The target is a bacterial YwqJ-like deaminase: MGQDASGLFSGTRGSANSPYHRDAKVMQSRVKEWAIGEKERLGKKSERQKDQFNTATIVYDNESGRYFYGRNGGVFQENDLRNPQIFGENGVLPPKSLNKYDLGNCAEVHAINKALNSGAKMENLFIFTIHTTPKSFGQPKPACQNCTHAFKGRIQKNHTGWTE

The starting design is an 89-residue minibinder: QSNAEIMRQINRFADQIVDIKSQLEAIAAAGGQSAAAQRQRRMLQQRIRMLRRMIRMYLRMLENAPDNSDMRQKQIRDARGILRALNAL

Here is the predicted structure of the unmutated complex.
């Protein structure tokens, strides 16, 4: 069994360079499960944030084997540390929004920001994004124009595709 | 005992299977010909079989749940997909 020598056990640890953990159907299943829990958590905290929740992203870091999760607006709503590779002066977000929506509001930004803050490198990331609204729950969703500009060509794989 | 808890257990068992398969690959890469290595391989393979039985048992719990919701049906499909992905390793 894989319990480490320190006696500590991380129940959600994946494996590095794991074809299973980076598989699109596995990642889709995992983010659906997370989104169910996130809707419940938001409903106890803020009905407004629950009503606004429409997108979730899972990130797999192929190097560490870890998963990271995010939702639309999550960087700002959770007041997460904004990683300078995304938000900084030389960050990958475009200087002005490429659509009518605010920069950094994508679920992809929230999940990737967590990964980078934990030491992941963009080139090792696999991502999968879903709709979380009731009728479309769990269906794959392509990255918006802002996230396409920021991450296309920089991450290993977006299973759910880009908007050109 | 909720369907969400059942799915979390299925994922936990699947993660253990993947970890064990990684250990089996490490034994093979090291040559793996000693009697001790062969015993370790057999023990790990038996644990994979047990974990697969556990996953199938939890899947049966989903299939036999009294709840007829669309979410339950999606969870059944997801659990079956997990088994298929594990078989492809």
């Amino acid at each position: 069994m894989g319990q480490d020598a320190s006696g500590l056990f991380s129940g959600t640890r994946g494996s590095a360079n794991s074809p299973y953990h980076r598989d699109a159907k596995v990642m889709q299943s995992r983010v659906k499960e997370w989104a169910i829990g996130e809707k419940e958590r938001l409903g106890k905290k803020s009905e407004r944030q629950k009503d606004q929740f429409n997108t979730a992203t899972i990130v797999y870091d192929n190097e560490s084997g870890r998963y990271f999760y995010g939702r639309n607006g999550g960087v700002f709503q959770e007041n997460d540390l904004r990683n300078p590779q995304i938000f900084g002066e030389n960050g990958v977000l475009p200087p002005k929004s490429l659509n009518k929506y605010d920069l950094g509001n994508c679920a992809e930004v929230h999940a990737i920001n967590k990964a980078l803050n934990s030491g992941a490198k963009m080139e090792n990331l696999f991502i999968f994004t879903i709709h979380t609204t009731p009728k479309s729950f769990g269906q794959p969703k392509p990255a918006c124009q802002n996230c396409t500009h920021a991450f296309k060509g920089r991450i290993q794989k977006n299973h759910t595709g880009w908007t050109e | 005992q909720s369907n969400a808890e059942i799915m979390r257990q299925i994922n936990r068992f699947a993660d253990q299977i993947v970890d064990i398969k990684s250990q089996l690959e490490a034994i093979a890469a090291a040559g793996g010909q000693s009697a001790a290595a062969q015993r370790q391989r057999r023990m790990l393979q038996q644990r994979i079989r047990m974990l697969r039985r556990m996953i199938r048992m939890y899947l049966r719990m989903l299939e036999n749940a009294p709840d007829n919701s669309d979410m339950r049906q999606k969870q059944i499909r997801d659990a079956r997909g997990i088994l298929r992905a594990l078989n492809a390793l």

The site is mostly helical. It runs from the target's Tyr20 and His21, through a polar stretch of Ser29, Arg30, Lys32 and Glu33, to a hydrophobic patch at Ile36 and Phe137. The binder meets it with helices 1 and 3. Each round makes substitutions in the best design so far, the baseline. All structures and binding outcomes here are computed predictions, not measurements.

Round 1 changes methionine 7 to arginine on helix 1, where the methionine grazes the target's Ser29 and Glu33. The predicted result is a loss of binding relative to the baseline. The variant has no reliable placement on the target, so nothing shows whether arginine pairs with the nearby glutamate.

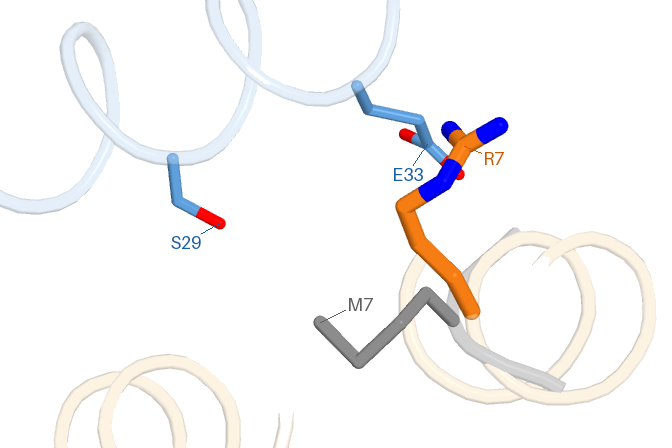
Methionine 7 to arginine, overlaid on the baseline pose, with the old side chain gray, the new one orange and the target's Ser29 and Glu33 blue. Dashes in these pictures mark polar contacts in a single prediction; some don't hold up in repeat predictions, and the text doesn't count them.

Round 2 changes leucine 86 to isoleucine on helix 3, where the leucine rests against the target's Tyr20. When you make this substitution, predicted affinity falls. The binding geometry is uncertain, but a side chain that branches closer to the backbone may fit the ring less well.

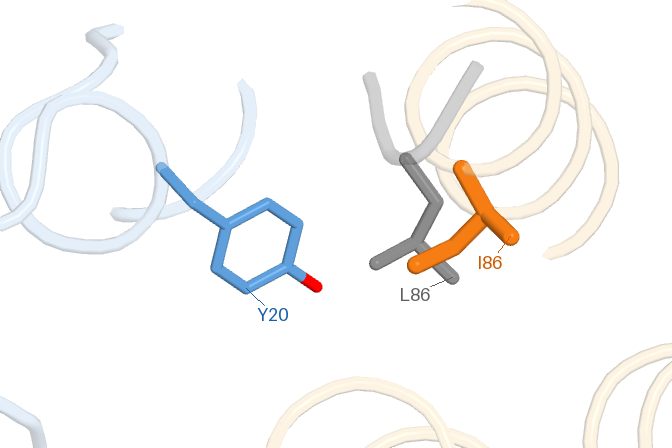
Leucine 86 to isoleucine, overlaid on the baseline pose beside the target's Tyr20.

Round 3 pairs arginine 8 to lysine with leucine 89 to tyrosine. Arg8 has a backbone hydrogen bond with the target's Glu33, while Leu89, at the binder's tail, brushes the target's Tyr20. This variant is predicted to underperform the baseline. It has no dependable pose, and the two effects cannot be separated.

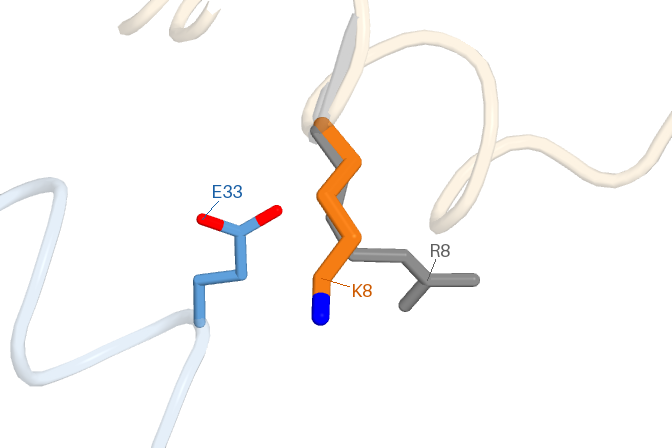
Arginine 8 to lysine, overlaid on the baseline pose beside the target's Glu33.

Round 4 combines arginine 8 to tyrosine with aspartate 15 to serine. Arg8 has its backbone bond, and Asp15 hydrogen-bonds to the target's His21 and forms a salt bridge with its Arg30. Once both are made, the modelled interaction is undermined. No clear pose emerges. Losing the charge pair is a plausible cost, though the tyrosine could also contribute.

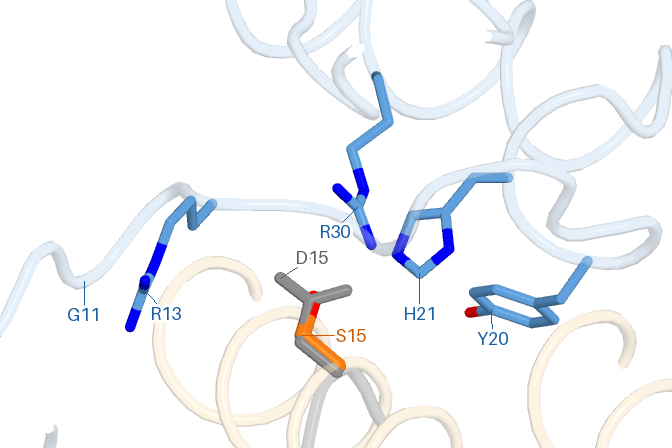
Aspartate 15 to serine, overlaid on the baseline pose near the target's Tyr20, His21 and Arg30.

Round 5 changes serine 22 to glycine on helix 1 and lysine 74 to leucine on helix 3. Ser22 has no consistent contact, and Lys74 just reaches the target's Lys32 and Phe137. With this pair, the binder is predicted to grip far better, and both substitutions enter the baseline.

Gly22 grazes the target's Ser15, and Leu74 keeps the lysine's faint contacts. The binder shifts, settling Leu89 against the target's Tyr20 while Ala14 eases off that ring. Hydrogen bonds from Asn11 and Asp15 to the target's Arg30 and His21, respectively, disappear. Removing a positive charge near the target's Lys32 may help, but neither substitution can take sole credit.

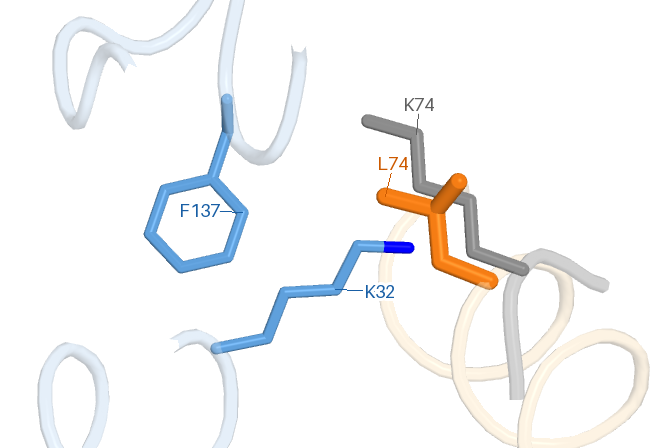
Lysine 74 to leucine, with the target's Lys32 and Phe137.

Round 6 tries leucine 74 to aspartate with aspartate 78 to proline. Leu74 skims the target's Lys32 and Phe137, while Asp78 lies against the target's Ser29 and forms a salt bridge with Lys32. The predicted result is a large loss of binding, with no trustworthy pose. Proline could both distort helix 3 and cost the salt bridge, though the new charge at 74 may matter too.

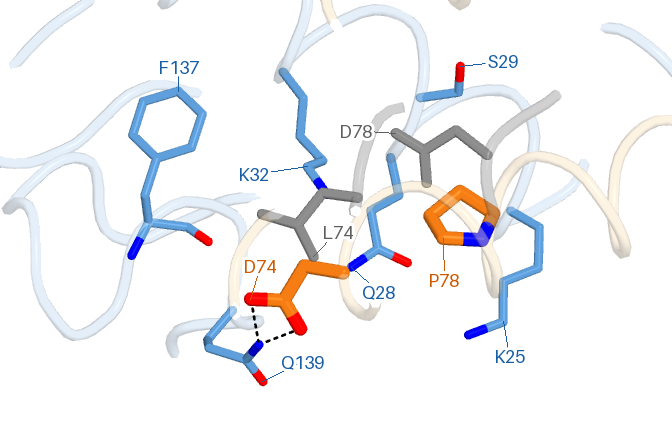
Leucine 74 to aspartate and aspartate 78 to proline, near the target's Ser29, Lys32 and Phe137.

Round 7 changes asparagine 11 to histidine on helix 1, where the asparagine leans on the target's Arg30. When you put histidine here, predicted affinity rises sharply, and His11 joins the baseline. It keeps the Arg30 contact and adds both packing and a hydrogen bond with the target's Ser29. The larger ring probably fills this space more completely.

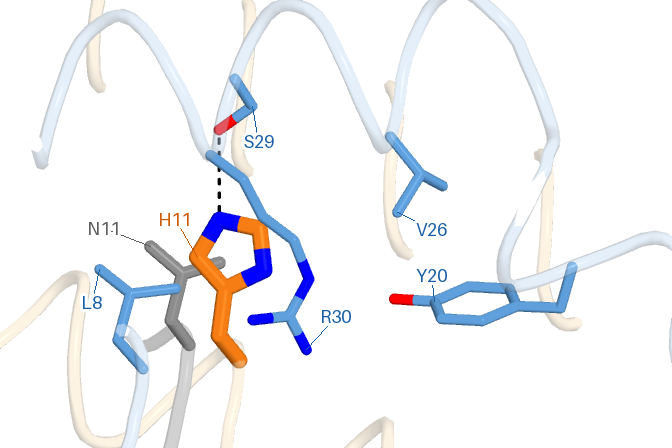
Asparagine 11 to histidine, with the target's Val26, Ser29 and Arg30.

Round 8 combines histidine 11 to leucine, replacing that partner of the target's Ser29 and Arg30, with leucine 74 to phenylalanine, at the edge of the target's Lys32 and Phe137. This variant roughly matches the baseline in predicted binding, and neither substitution is kept.

Leu11 nestles against the target's Leu8, Arg30 and Glu33, while Phe74 stays peripheral. The binder's Arg8 and Ile82 gain packing with the target's Phe9 and Val26, and its Arg12 hydrogen-bonds to the target's Ser6. These contacts may offset the lost histidine hydrogen bond.

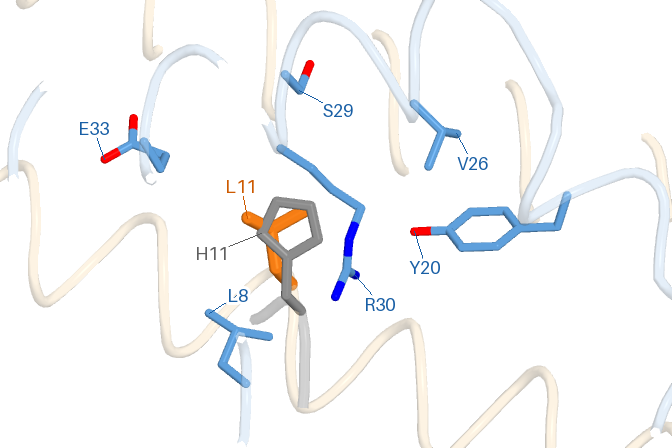
Histidine 11 to leucine, with the target's Leu8, Ser29, Arg30 and Glu33.

Round 9 tests arginine 8 to lysine alone. In this baseline, Arg8 only brushes the target's Leu8 and Phe9. Once the substitution is made, the predicted interaction is essentially preserved, and the baseline keeps arginine. Lysine makes no lasting contact, suggesting that this side chain contributes little here.

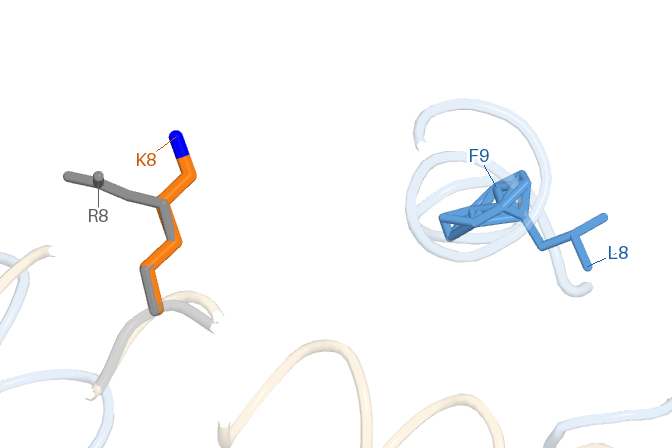
Arginine 8 to lysine, with the target's Leu8 and Phe9.

Round 10 changes methionine 7 to asparagine. Met7 now lies against the target's Glu33. With asparagine, the binder is expected to grip far worse. Asn7 hardly reaches that glutamate, and the binder's Gln75 loses its hydrogen bond to it, although Ile82 gains contact with the target's Val26. The shorter, polar side chain seems unable to replace methionine's packing.

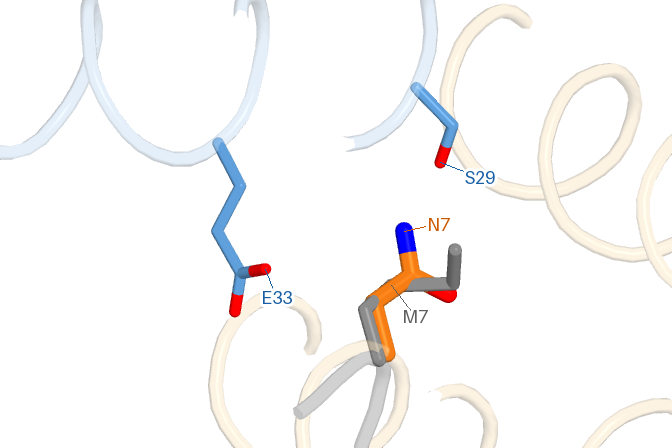
Methionine 7 to asparagine, with the target's Ser29 and Glu33.

Round 11 changes isoleucine 82 to tyrosine on helix 3, where the isoleucine lightly touches the target's Tyr20 and Ser29. Computed binding shows a large loss relative to the baseline. The variant cannot be placed with confidence, and the ring may simply be too bulky for the gap.

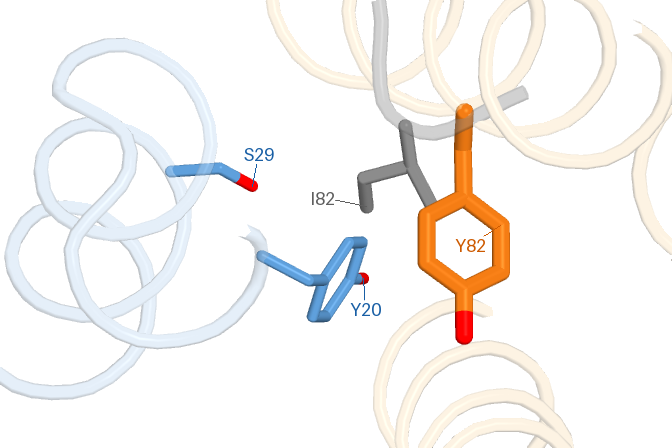
Isoleucine 82 to tyrosine, overlaid on the baseline pose near the target's Tyr20 and Ser29.

Round 12 pairs alanine 14 to methionine on helix 1 with glutamine 75 to asparagine on helix 3. Ala14 grazes the target's Tyr20, and Gln75 hydrogen-bonds to the target's Glu33. When you put both in, predicted affinity falls steeply, and no reliable pose remains. Methionine might crowd the tyrosine, asparagine might fall short of the glutamate, or both.

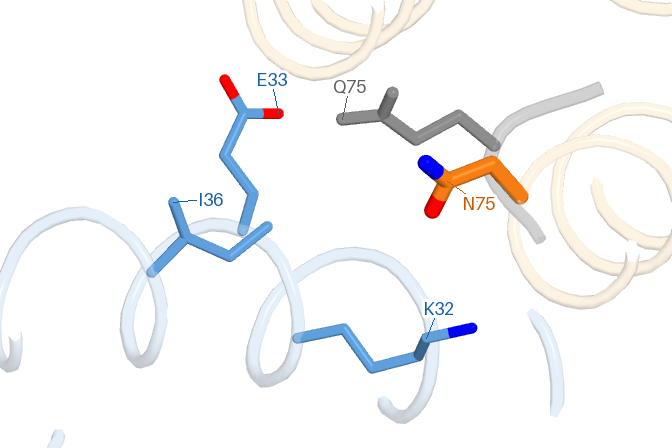
Glutamine 75 to asparagine, with the target's Lys32, Glu33 and Ile36.

Round 13 changes methionine 7 to glutamate, again replacing the side chain resting on the target's Glu33. This binder is predicted to underperform the baseline by a wide margin.

Glu7 still packs there and forms a salt bridge with the target's Lys32. As the binder shifts, its Arg8 pairs with the target's Glu33, its Asp15 bonds to the target's His21, and its Leu74 meets Lys32. Its Asp78 also escapes the like charge of Glu33, but Gln75 loses its hydrogen bond. So many apparent gains leave the result poorly explained, though pressing a new acid against Glu33 and losing that bond may outweigh them.

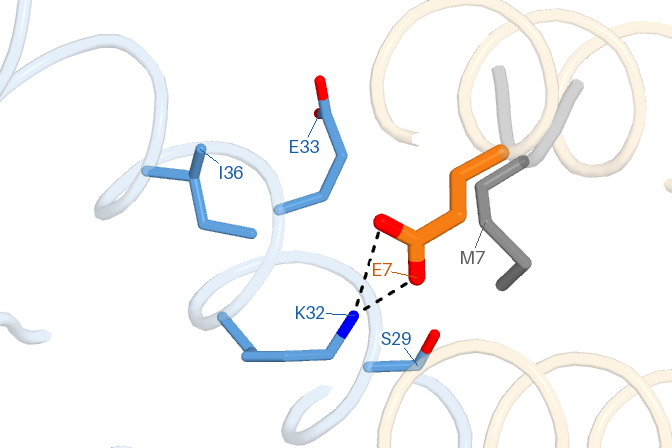
Methionine 7 to glutamate, with the target's Ser29, Lys32, Glu33 and Ile36.

Round 14 changes aspartate 78 to glutamine. Asp78 touches the target's Ser29 and pairs with its Lys32, but also sits near its negative Glu33. Once glutamine is in, the modelled interaction is badly undermined. Gln78 contacts Ser29 and Lys32 and hydrogen-bonds to the Ser29 backbone. The binder's Leu74 gains packing with Lys32, while its His11 loses packing with Ser29. The salt bridge appears to be worth more than the relief from repulsion.

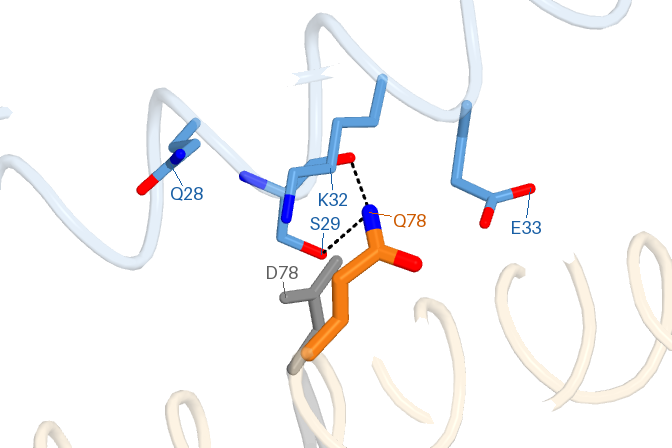
Aspartate 78 to glutamine, with the target's Ser29, Lys32 and Glu33.

Round 15 changes alanine 4 to phenylalanine, early in helix 1, where the alanine just reaches the target's Glu33. With the ring added, the binder is predicted to grip worse. Phe4 does press against the glutamate, but an aromatic ring may be a poor neighbor for a carboxylate that prefers water.

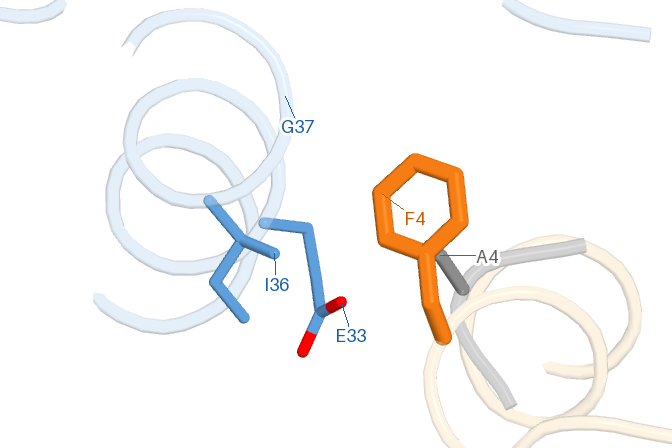
Alanine 4 to phenylalanine, with the target's Glu33, Ile36 and Gly37.

The best design comes from round 7 and is predicted to bind far better than the start. It carries serine 22 to glycine, lysine 74 to leucine and asparagine 11 to histidine: QSNAEIMRQIHRFADQIVDIKGQLEAIAAAGGQSAAAQRQRRMLQQRIRMLRRMIRMYLRMLENAPDNSDMRQLQIRDARGILRALNAL

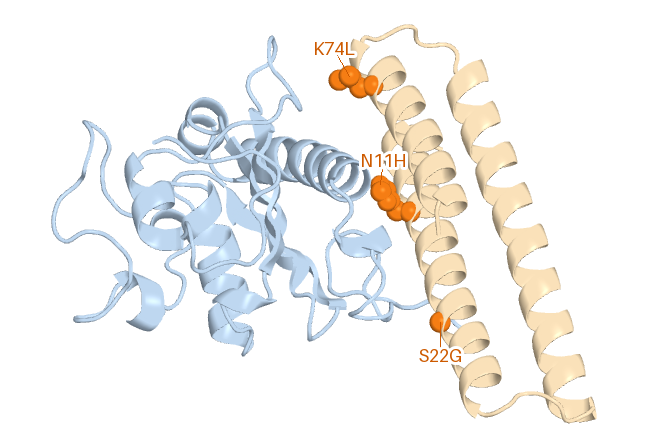
The final complex, with the target pale blue, the binder pale orange and the side chains that differ from the start as orange spheres.

The predictions favor a binder with hydrophobic contacts at both ends of the site. Its Val18, Ala85, Leu86 and Leu89 gather around the target's Tyr20, and its Met71 covers the target's Ile36 and Phe137. In between, they favor aspartates at 15 and 78 for the target's Arg30 and Lys32, and a long, nonpolar methionine at 7 with a hydrogen-bonding glutamine at 75 for the target's Glu33. Position 11 suits a side chain that packs well, such as histidine against the target's Ser29 and Arg30. Gly22 and Leu74 are favored as a pair.

The predictions argue against charged or short polar residues at 7, giving up the charge at 78, isoleucine at 86, and large aromatic rings at 4 or 82.